# Fitting a minibinder to a Trueperella MarR regulator

A phenylalanine on one of the target's helices sits against four side chains of the starting binder, making it a useful landmark. The target is a MarR family winged helix-turn-helix transcriptional regulator from Trueperella, and the binder is a 64-residue helical miniprotein with a C-terminal tail.

Target sequence: MQKISPHQETKYVVVDALRRFSEIAEQAIDMGAAGKHIHRTDMRTLSILQRNFANGKDVTTSSIARALGISAPSATSLVDRLESRGHAQRMRSTIDRRIVNVLPTATALQEARDIFLPISQAILESLDGFSEQELTVASEVLSSAAKALEKHIDAQRE

Starting binder: SEEEGIQRKWQKEILALLAKLAEEVGAEEAKRLAEELRRTREFGAFVKVAQKLTATILKHQPLF

Predicted starting complex, target first:
């Protein structure tokens, strides 16, 4: 019987650590979101909305539908829910008033921050004991794994 | 107008956000942007400041 090499064993240790982190991070986010009565789809939509807004890109209900892979009526219902909770606001385009843009609110920024900042700070504090070189190597390893998953996802969507 | 309503709501809500940012990473820059946002009268300029503030806040929320 051939043994798994030390290098192969170490790769499995890294992959197991990634699996555990993913599970625990998801749980932490779910607990924070549940405390604010925010659904997972709403949180993903807010991320899309705020990141596009930060980059000067317009968002419409149609662009939300495409980004999430949901129907137009479902995207409309989602934006209605965000607006009723004060997380988003519709505004007609000044260029073409048939177009209705969706803008985030400062309230949405605050609530996303309330969930994600404490989680991010806890992780950052846990890293205080590592050198810059160690963190750089870790960053490269994690980026390689993330790119491999992105490539896998892209291949599945074809 | 819709623009005036959106701008007033952002300006009101930013005061609460500032109170929570006071001693955190990026607080000086975020405070500066929020003060600029409150002083901005023209909607197009307001939107640009709000976009910069959003980008600054998102920088400190890498899991979002």
């Amino acid at each position: 019987m051939q043994k798994i090499s030390p290098h192969q064993e170490t790769k499995y240790v890294v992959v197991d650590a990634l699996r555990r982190f993913s599970e625990i991070a998801e749980q932490a986010i779910d607990m924070g979101a549940a405390g604010k009565h925010i659904h997972r789809t709403d949180m993903r939509t807010l991320s899309i909305l705020q990141r596009n807004f930060a980059n000067g890109k317009d968002v419409t209900t149609s662009s939300i539908a495409r980004a999430l892979g949901i129907s137009a009526p479902s995207a409309t219902s989602l934006v209605d829910r965000l607006e009723s909770r004060g997380h988003a606001q519709r505004m007609r385009s000044t260029i073409d008033r048939r177009i209705v843009n969706v803008l985030p609110t400062a309230t949405a920024l605050q609530e996303a921050r309330d969930i994600f900042l404490p989680i991010s700070q806890a992780i950052l504090e846990s890293l205080d004991g590592f050198s810059e070189q160690e963190l750089t190597v870790a960053s490269e390893v994690l980026s390689s794994a993330a790119k491999a998953l992105e490539k896998h996802i892209d291949a599945q969507r074809e | 107008s819709e623009e005036e309503g959106i701008q007033r709501k952002w300006q009101k809500e930013i005061l609460a956000l500032l109170a929570k940012l006071a001693e955190e990473v990026g607080a000086e820059e975020a405070k500066r942007l929020a003060e600029e946002l409150r002083r901005t009268r023209e909607f197009g300029a307001f939107v640009k400041v709000a976009q910069k503030l959003t980008a600054t806040i998102l920088k400190h929320q890498p899991l979002f």

All structures and binding effects here are computed rather than measured, and may be mistaken.

That landmark, target Phe53, meets Trp10 from the binder's first helix and Ala50, Gln51 and Thr54 from its third. The binder's tail, residues 61 to 64, lies around target Phe116. Each trial is compared with the working design, the best one so far.

## The tail and third helix

Trial 1: with Lys20Tyr + Ala50Asn + Pro62Lys + Phe64Asn, predicted binding weakens sharply. Binder Lys20 originally forms a salt bridge with target Asp114, Ala50 touches target Phe53, Pro62 touches target Ser120, and Phe64 nestles among target residues including Met43, Leu46 and Phe116. The variant cannot be placed reliably. Polar asparagines on nonpolar surfaces are plausible culprits, though no replacement is tested alone.

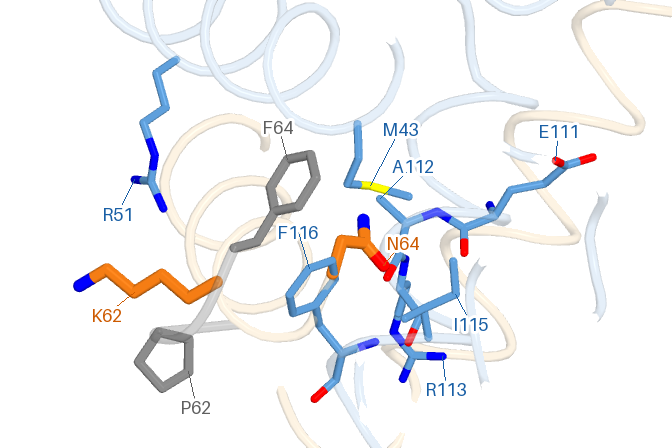
Phe64Asn and Pro62Lys laid onto the earlier pose, with old side chains gray, new ones orange, and target residues, including Met43 and Phe116, blue. Here and below, any dashes link polar atoms that lie close in one sampled model; the text follows the consensus of the predictions, so the two can differ.

In trial 2, the Thr54Lys + Gln61Val variant shows much poorer predicted binding. Binder Thr54 fits among target Gln50, Phe53, Ala54 and Leu109, while binder Gln61 lies against target Arg113 and Phe116. No dependable pose emerges, possibly because a long, charged lysine cannot fit threonine's space.

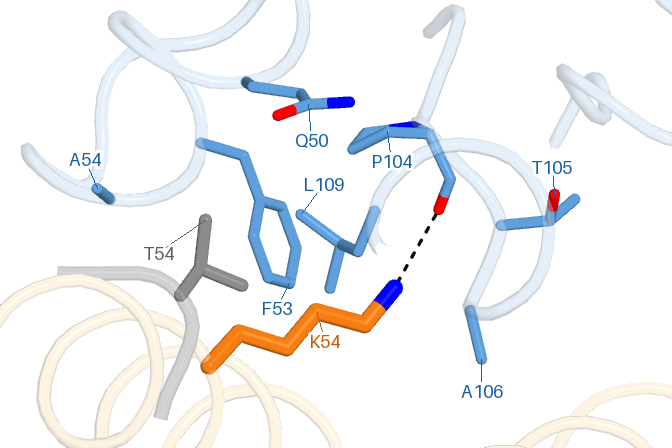
Thr54Lys with target Gln50, Phe53, Ala54 and Leu109.

## The two ends of the interface

In trial 3, the binder carrying Glu2Asp + Ala50Ile is predicted to underperform the working design. Binder Glu2, in the first helix, touches target Met91 and hydrogen-bonds to the target's Arg92 backbone; aspartate, one carbon shorter, holds no steady contact. Binder Ile50 still meets target Phe53, but the pose shifts, and binder Trp10 loses that ring and its hydrogen bond to the target's Pro104 backbone. Either lost reach or added bulk could be responsible.

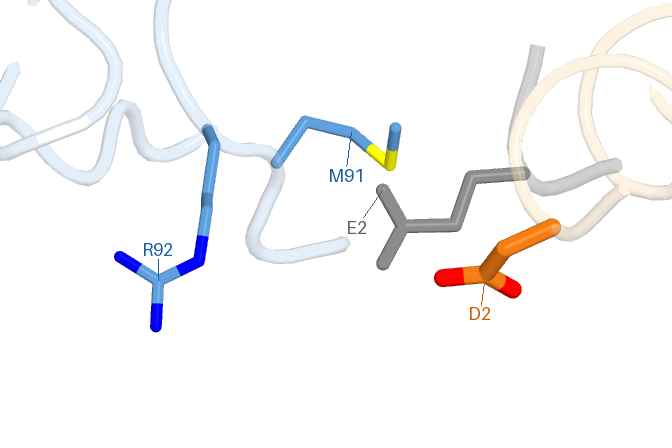
Glu2Asp with target Met91 and Arg92.

In trial 4, Leu58Trp + Gln61Met renders the binder far less potent in the prediction. In the third helix, binder Leu58 touches target Gln50 and Arg51, whereas tryptophan keeps only Gln50. Binder Met61 similarly keeps target Arg113 but loses Phe116. The hydrogen bonds from binder Glu2 and Trp10 also disappear, suggesting that the disturbance spreads along the interface.

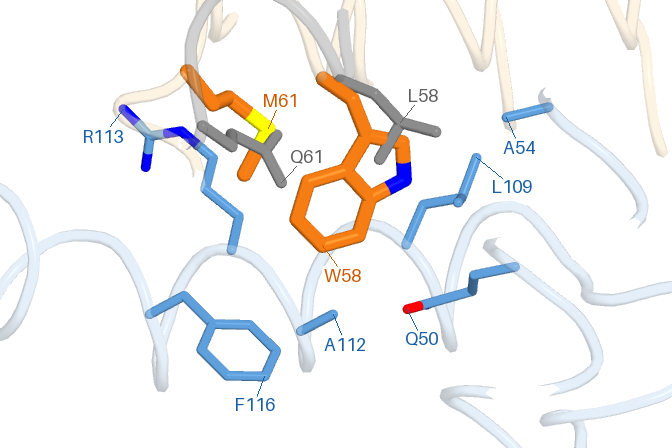
Gln61Met and Leu58Trp with target Gln50, Arg113 and Phe116, the old binder laid onto the new pose.

Trial 5: with Glu2Asp + Leu63Ile, modelled binding weakens. Binder Asp2 again lacks a steady partner. Binder Ile63 keeps target Phe116 but trades Ile119 for Ser120 and Ile123, and binder Trp10 loses target Ala106 and Leu109. Two setbacks cast suspicion on Glu2Asp without isolating it.

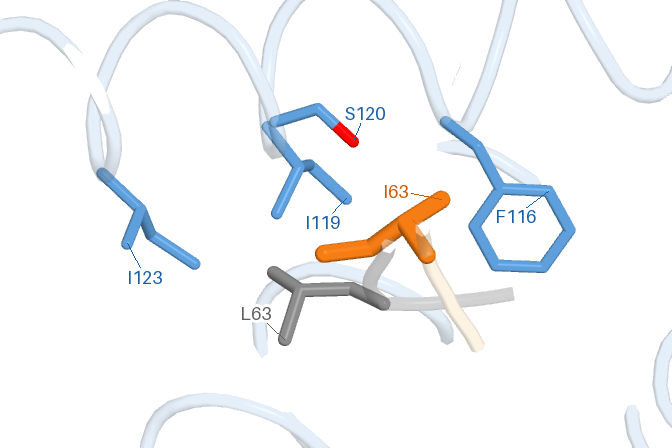
Leu63Ile with target Phe116, Ile119, Ser120 and Ile123.

In trial 6, the Glu24Tyr + Leu63Ile variant shows much poorer computed binding. The salt bridge from first-helix Glu24 to target Arg113 gives way to tyrosine resting on target Arg113 and Leu117. This time binder Ile63 meets target Ser47, Ala112 and Phe116. The lost charge pair may matter, as may isoleucine's branching near the backbone.

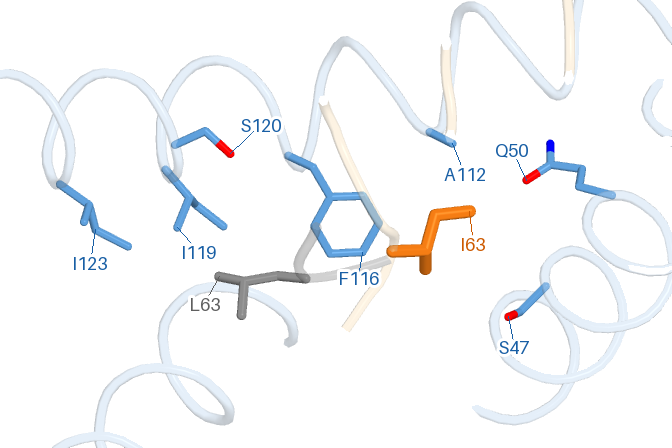
Leu63Ile with target Ser47, Ala112 and Phe116.

## Around target Gln50 and Arg113

In trial 7, the binder carrying Glu13Asp + Leu21Gln + Ala55Gly + Leu58Asn is predicted to outperform the working design, and all four replacements carry forward. Binder Asn58 hydrogen-bonds to target Gln50 and Arg113, and binder Gln21 bonds to the same arginine, which Leu21 only grazes. Polar side chains plausibly suit these polar partners better than leucines do. Binder Asp13 still touches target Ala106 but loses glutamate's hydrogen bonds, while Gly55, like alanine, just brushes target Ala54.

The pose shifts too, so credit belongs to the set. Binder Gln61 gains a hydrogen bond to target Arg113, and binder Phe64 now occupies a hydrophobic pocket lined by target Phe21, Ala25, Ile29, Phe116, Ile119 and Ile123.

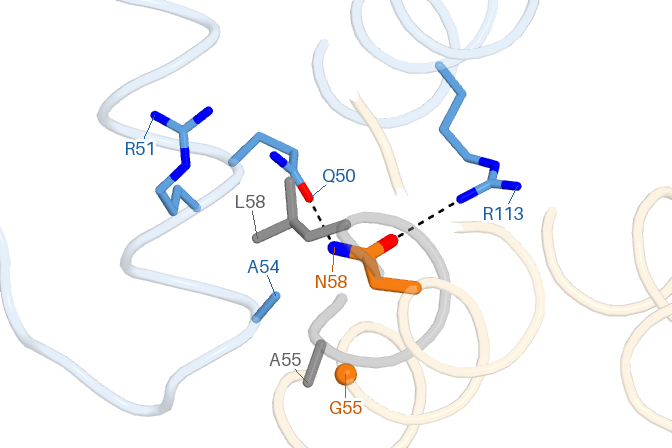
Leu58Asn and Ala55Gly with target Gln50, Arg51, Ala54 and Arg113.

In trial 8, Thr54Glu + Leu63Gly is expected to render the binder much less potent. Binder Thr54 rests on target Phe53 and Ala54, and binder Leu63 on target Gln50, Arg113 and Leu117. The variant's placement is uncertain, but a charge beside nonpolar residues and a tail stripped of one side chain could both hurt.

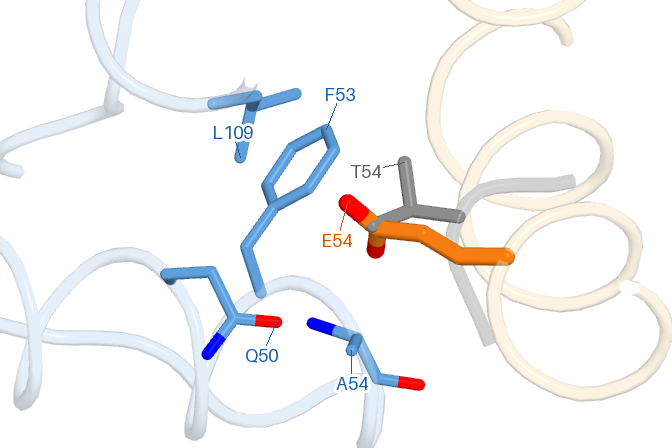
Thr54Glu laid onto the earlier pose, with target Gln50, Phe53, Ala54 and Leu109.

Trial 9: with Ile6Glu + Val47Asn + Ile57Ser + Phe64Tyr, predicted binding falls steeply. Binder Ile6 lies on target strand residues Gln89 and Met91, while third-helix Val47 and Ile57 only skim target Phe53 and Arg113, respectively. Making all three polar might unsettle the binder's fold, and tyrosine's hydroxyl may suit the pocket poorly. There is no trustworthy pose to test either idea.

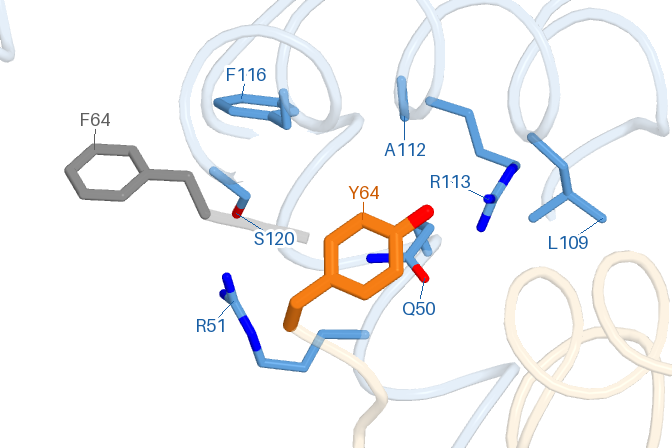
Phe64Tyr laid onto the earlier pose, with target Arg113, Phe116 and Ser120.

In trial 10, the Gln21Asn + Glu28Asp variant shows essentially unchanged predicted binding and is not kept. The shorter amide at binder position 21 still hydrogen-bonds to target Arg113, and second-helix position 28 has no steady target contact either way. Binder Phe64 loses a backbone hydrogen bond to target Ser120 at little apparent cost.

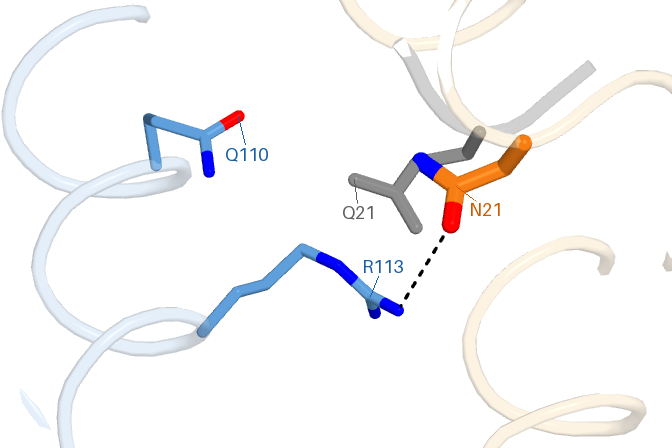
Gln21Asn with target Gln110 and Arg113.

In trial 11, the binder carrying Lys20Gly + Ala50His + Ile57Leu + Gln61Leu falls far short of the working design in modelled binding. Binder Leu61 retains target Leu117 but cannot make glutamine's hydrogen bond to target Arg113, and binder Asn58 loses its bond there too. Binder His50 touches target Phe53 and Leu109, perhaps crowding binder Trp10, which loses Phe53. Gly20 gives up a faint contact with target Gln110 and may loosen the first helix, while binder position 57 remains marginal.

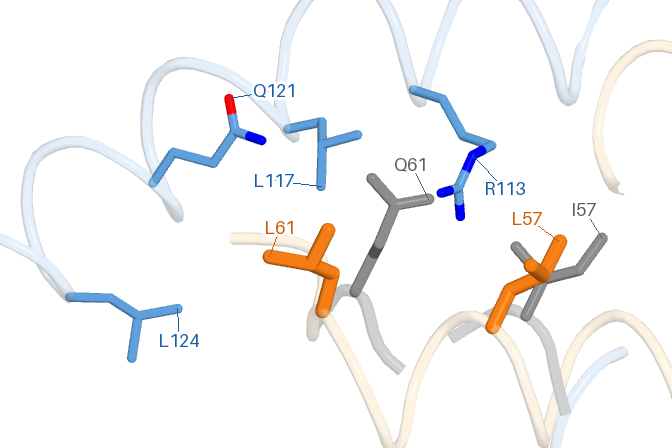
Gln61Leu and Ile57Leu with target Arg113 and Leu117.

In trial 12, Asn58His + Leu63Trp renders the binder far less potent, as computed. Binder His58 bonds to target Gln50 but no longer bridges to Arg113. Binder Trp63 touches target Phe116 in place of Gln50, Arg113 and Leu117. Both rings may be too bulky to preserve the earlier arrangement.

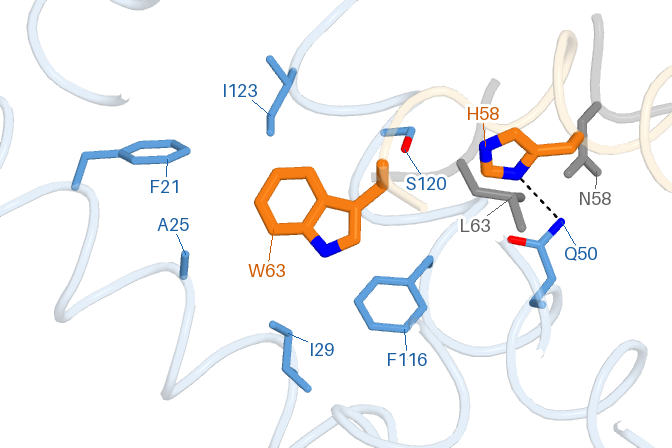
Leu63Trp and Asn58His with target Phe21, Gln50, Phe116 and Ser120.

## The helix faces and their link to the tail

Trial 13: with Leu17Ile + Gln51Phe, predicted binding weakens greatly. Binder Leu17 lightly touches target Leu109, Gln110 and Arg113, and binder Gln51 lies against target Phe53 and Gly56. The variant has no reliable pose, and the old contacts do not explain so large a loss.

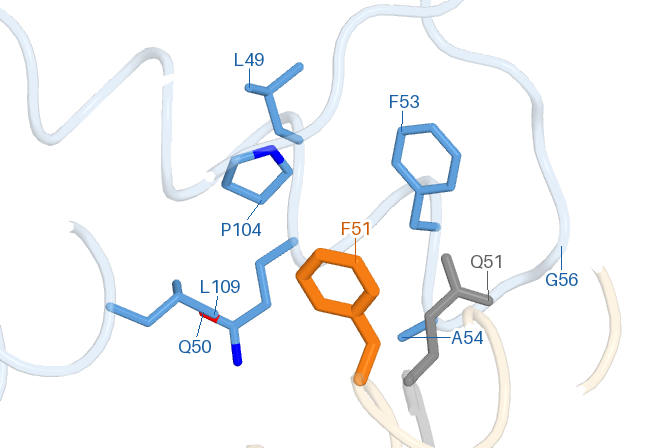
Gln51Phe with target Phe53, Ala54 and Gly56.

In trial 14, the Ile57Ser + Pro62Lys variant shows much poorer modelled binding. Binder Ile57 hardly reaches target Arg113, and the backbone of binder Pro62 hydrogen-bonds to target Ser120. As in the earlier trials containing either replacement, no convincing complex emerges. Proline's rigidity and isoleucine's bulk may help position the tail.

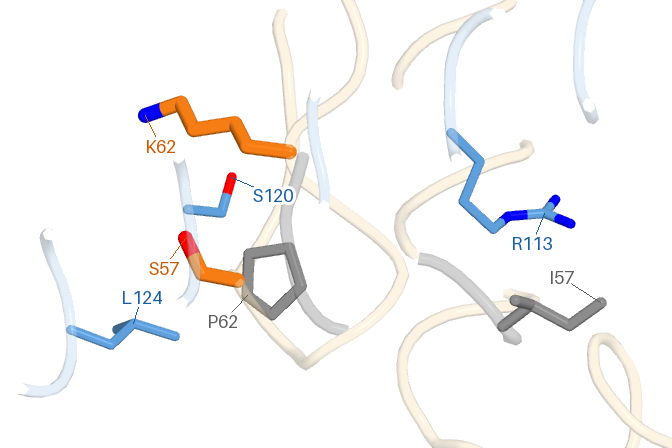
Pro62Lys and Ile57Ser with target Arg113, Ser120 and Leu124.

In trial 15, the binder carrying Ile14Met + Lys52Glu is predicted to outperform the working design by a wide margin, and both replacements are kept. Binder Ile14 only grazes target Ala106, whereas the longer, flexible methionine settles against target Thr105, Ala106 and Leu109. One helical turn away, binder Trp10 regains its bond to the target's Pro104 backbone and adds target Met91, although binder Asp13 and Gln21 each lose an interaction. Binder position 52 has no steady target contact before or after. Met14 is thus the likelier contributor, but the charge reversal cannot be excluded.

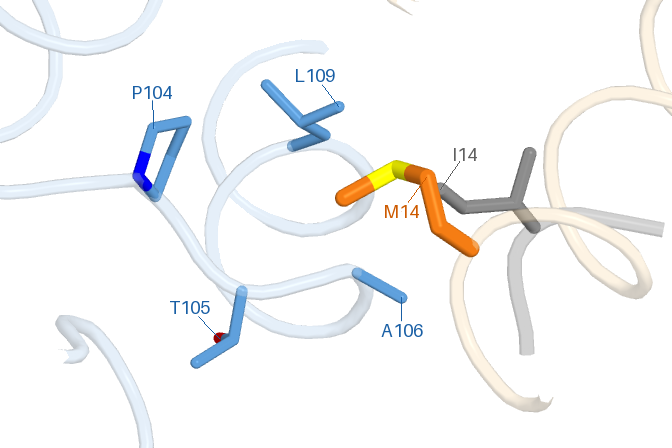
Ile14Met with target Pro104, Thr105, Ala106 and Leu109.

In trial 16, Gln21Trp + Ala50Met + Thr54Val + Leu63Tyr lowers the binder's predicted potency. Binder Trp21 spreads over target Leu109, Gln110 and Arg113, and binder Met50 keeps target Phe53, but binder Val54 loses that ring. Binder Tyr63 trades target Gln50 for Phe116, and the tail loses backbone hydrogen bonds to target Phe116 and Ser120. These losses seem to outweigh the added aromatic surface.

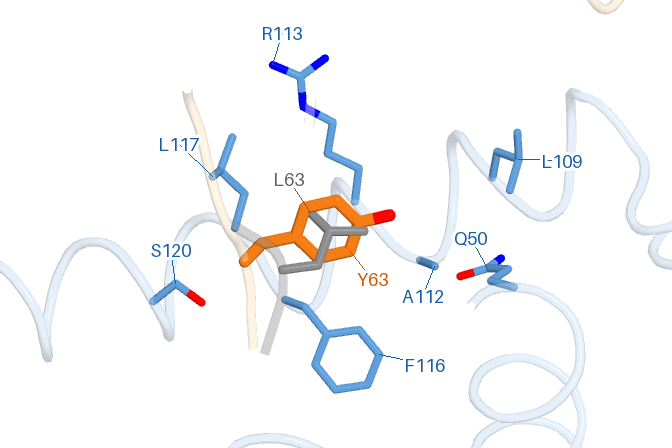
Leu63Tyr with target Gln50, Arg113, Phe116 and Leu117.

## The whole interface

The best design comes from trial 15. It carries Glu13Asp + Ile14Met + Leu21Gln + Lys52Glu + Ala55Gly + Leu58Asn and is predicted to bind far better than the start.

Final binder: SEEEGIQRKWQKDMLALLAKQAEEVGAEEAKRLAEELRRTREFGAFVKVAQELTGTINKHQPLF

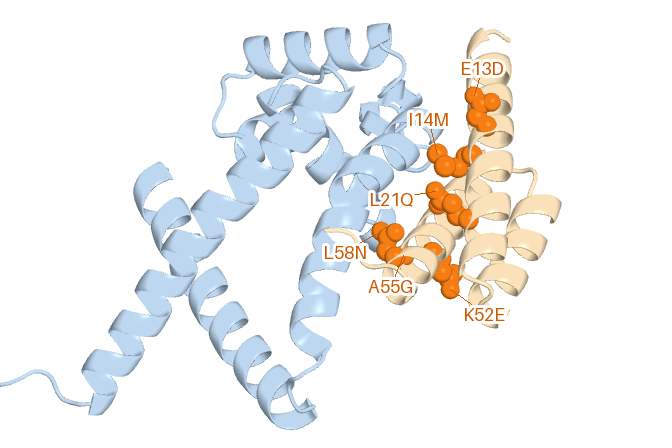
The final complex, with the target pale blue, the binder pale orange, and side chains that differ from the start as orange spheres.

On the binder's first helix, the predictions favor a hydrophobic stripe: Ile6 on the target's strands, Trp10 against target Phe53 and bonded to the Pro104 backbone, and Met14 and Leu17 over target Ala106 and Leu109. On the third helix, they favor small Ala50, with uncharged Gln51 and Thr54, around target Phe53.

Near target Gln50 and Arg113, they lean toward amides at binder positions 21, 58 and 61, though only Gln61 clearly retains its hydrogen bond in the final complex. The favored tail keeps Pro62 bonded to target Ser120, Leu63 against target Leu117, and Phe64 in the hydrophobic pocket.

Every trial combines replacements, so the warnings are inferences. The predictions disfavor a charge at binder position 54, rings at 58 and 63, extra bulk at 50, serine at 57, and giving up the tail's proline or phenylalanine.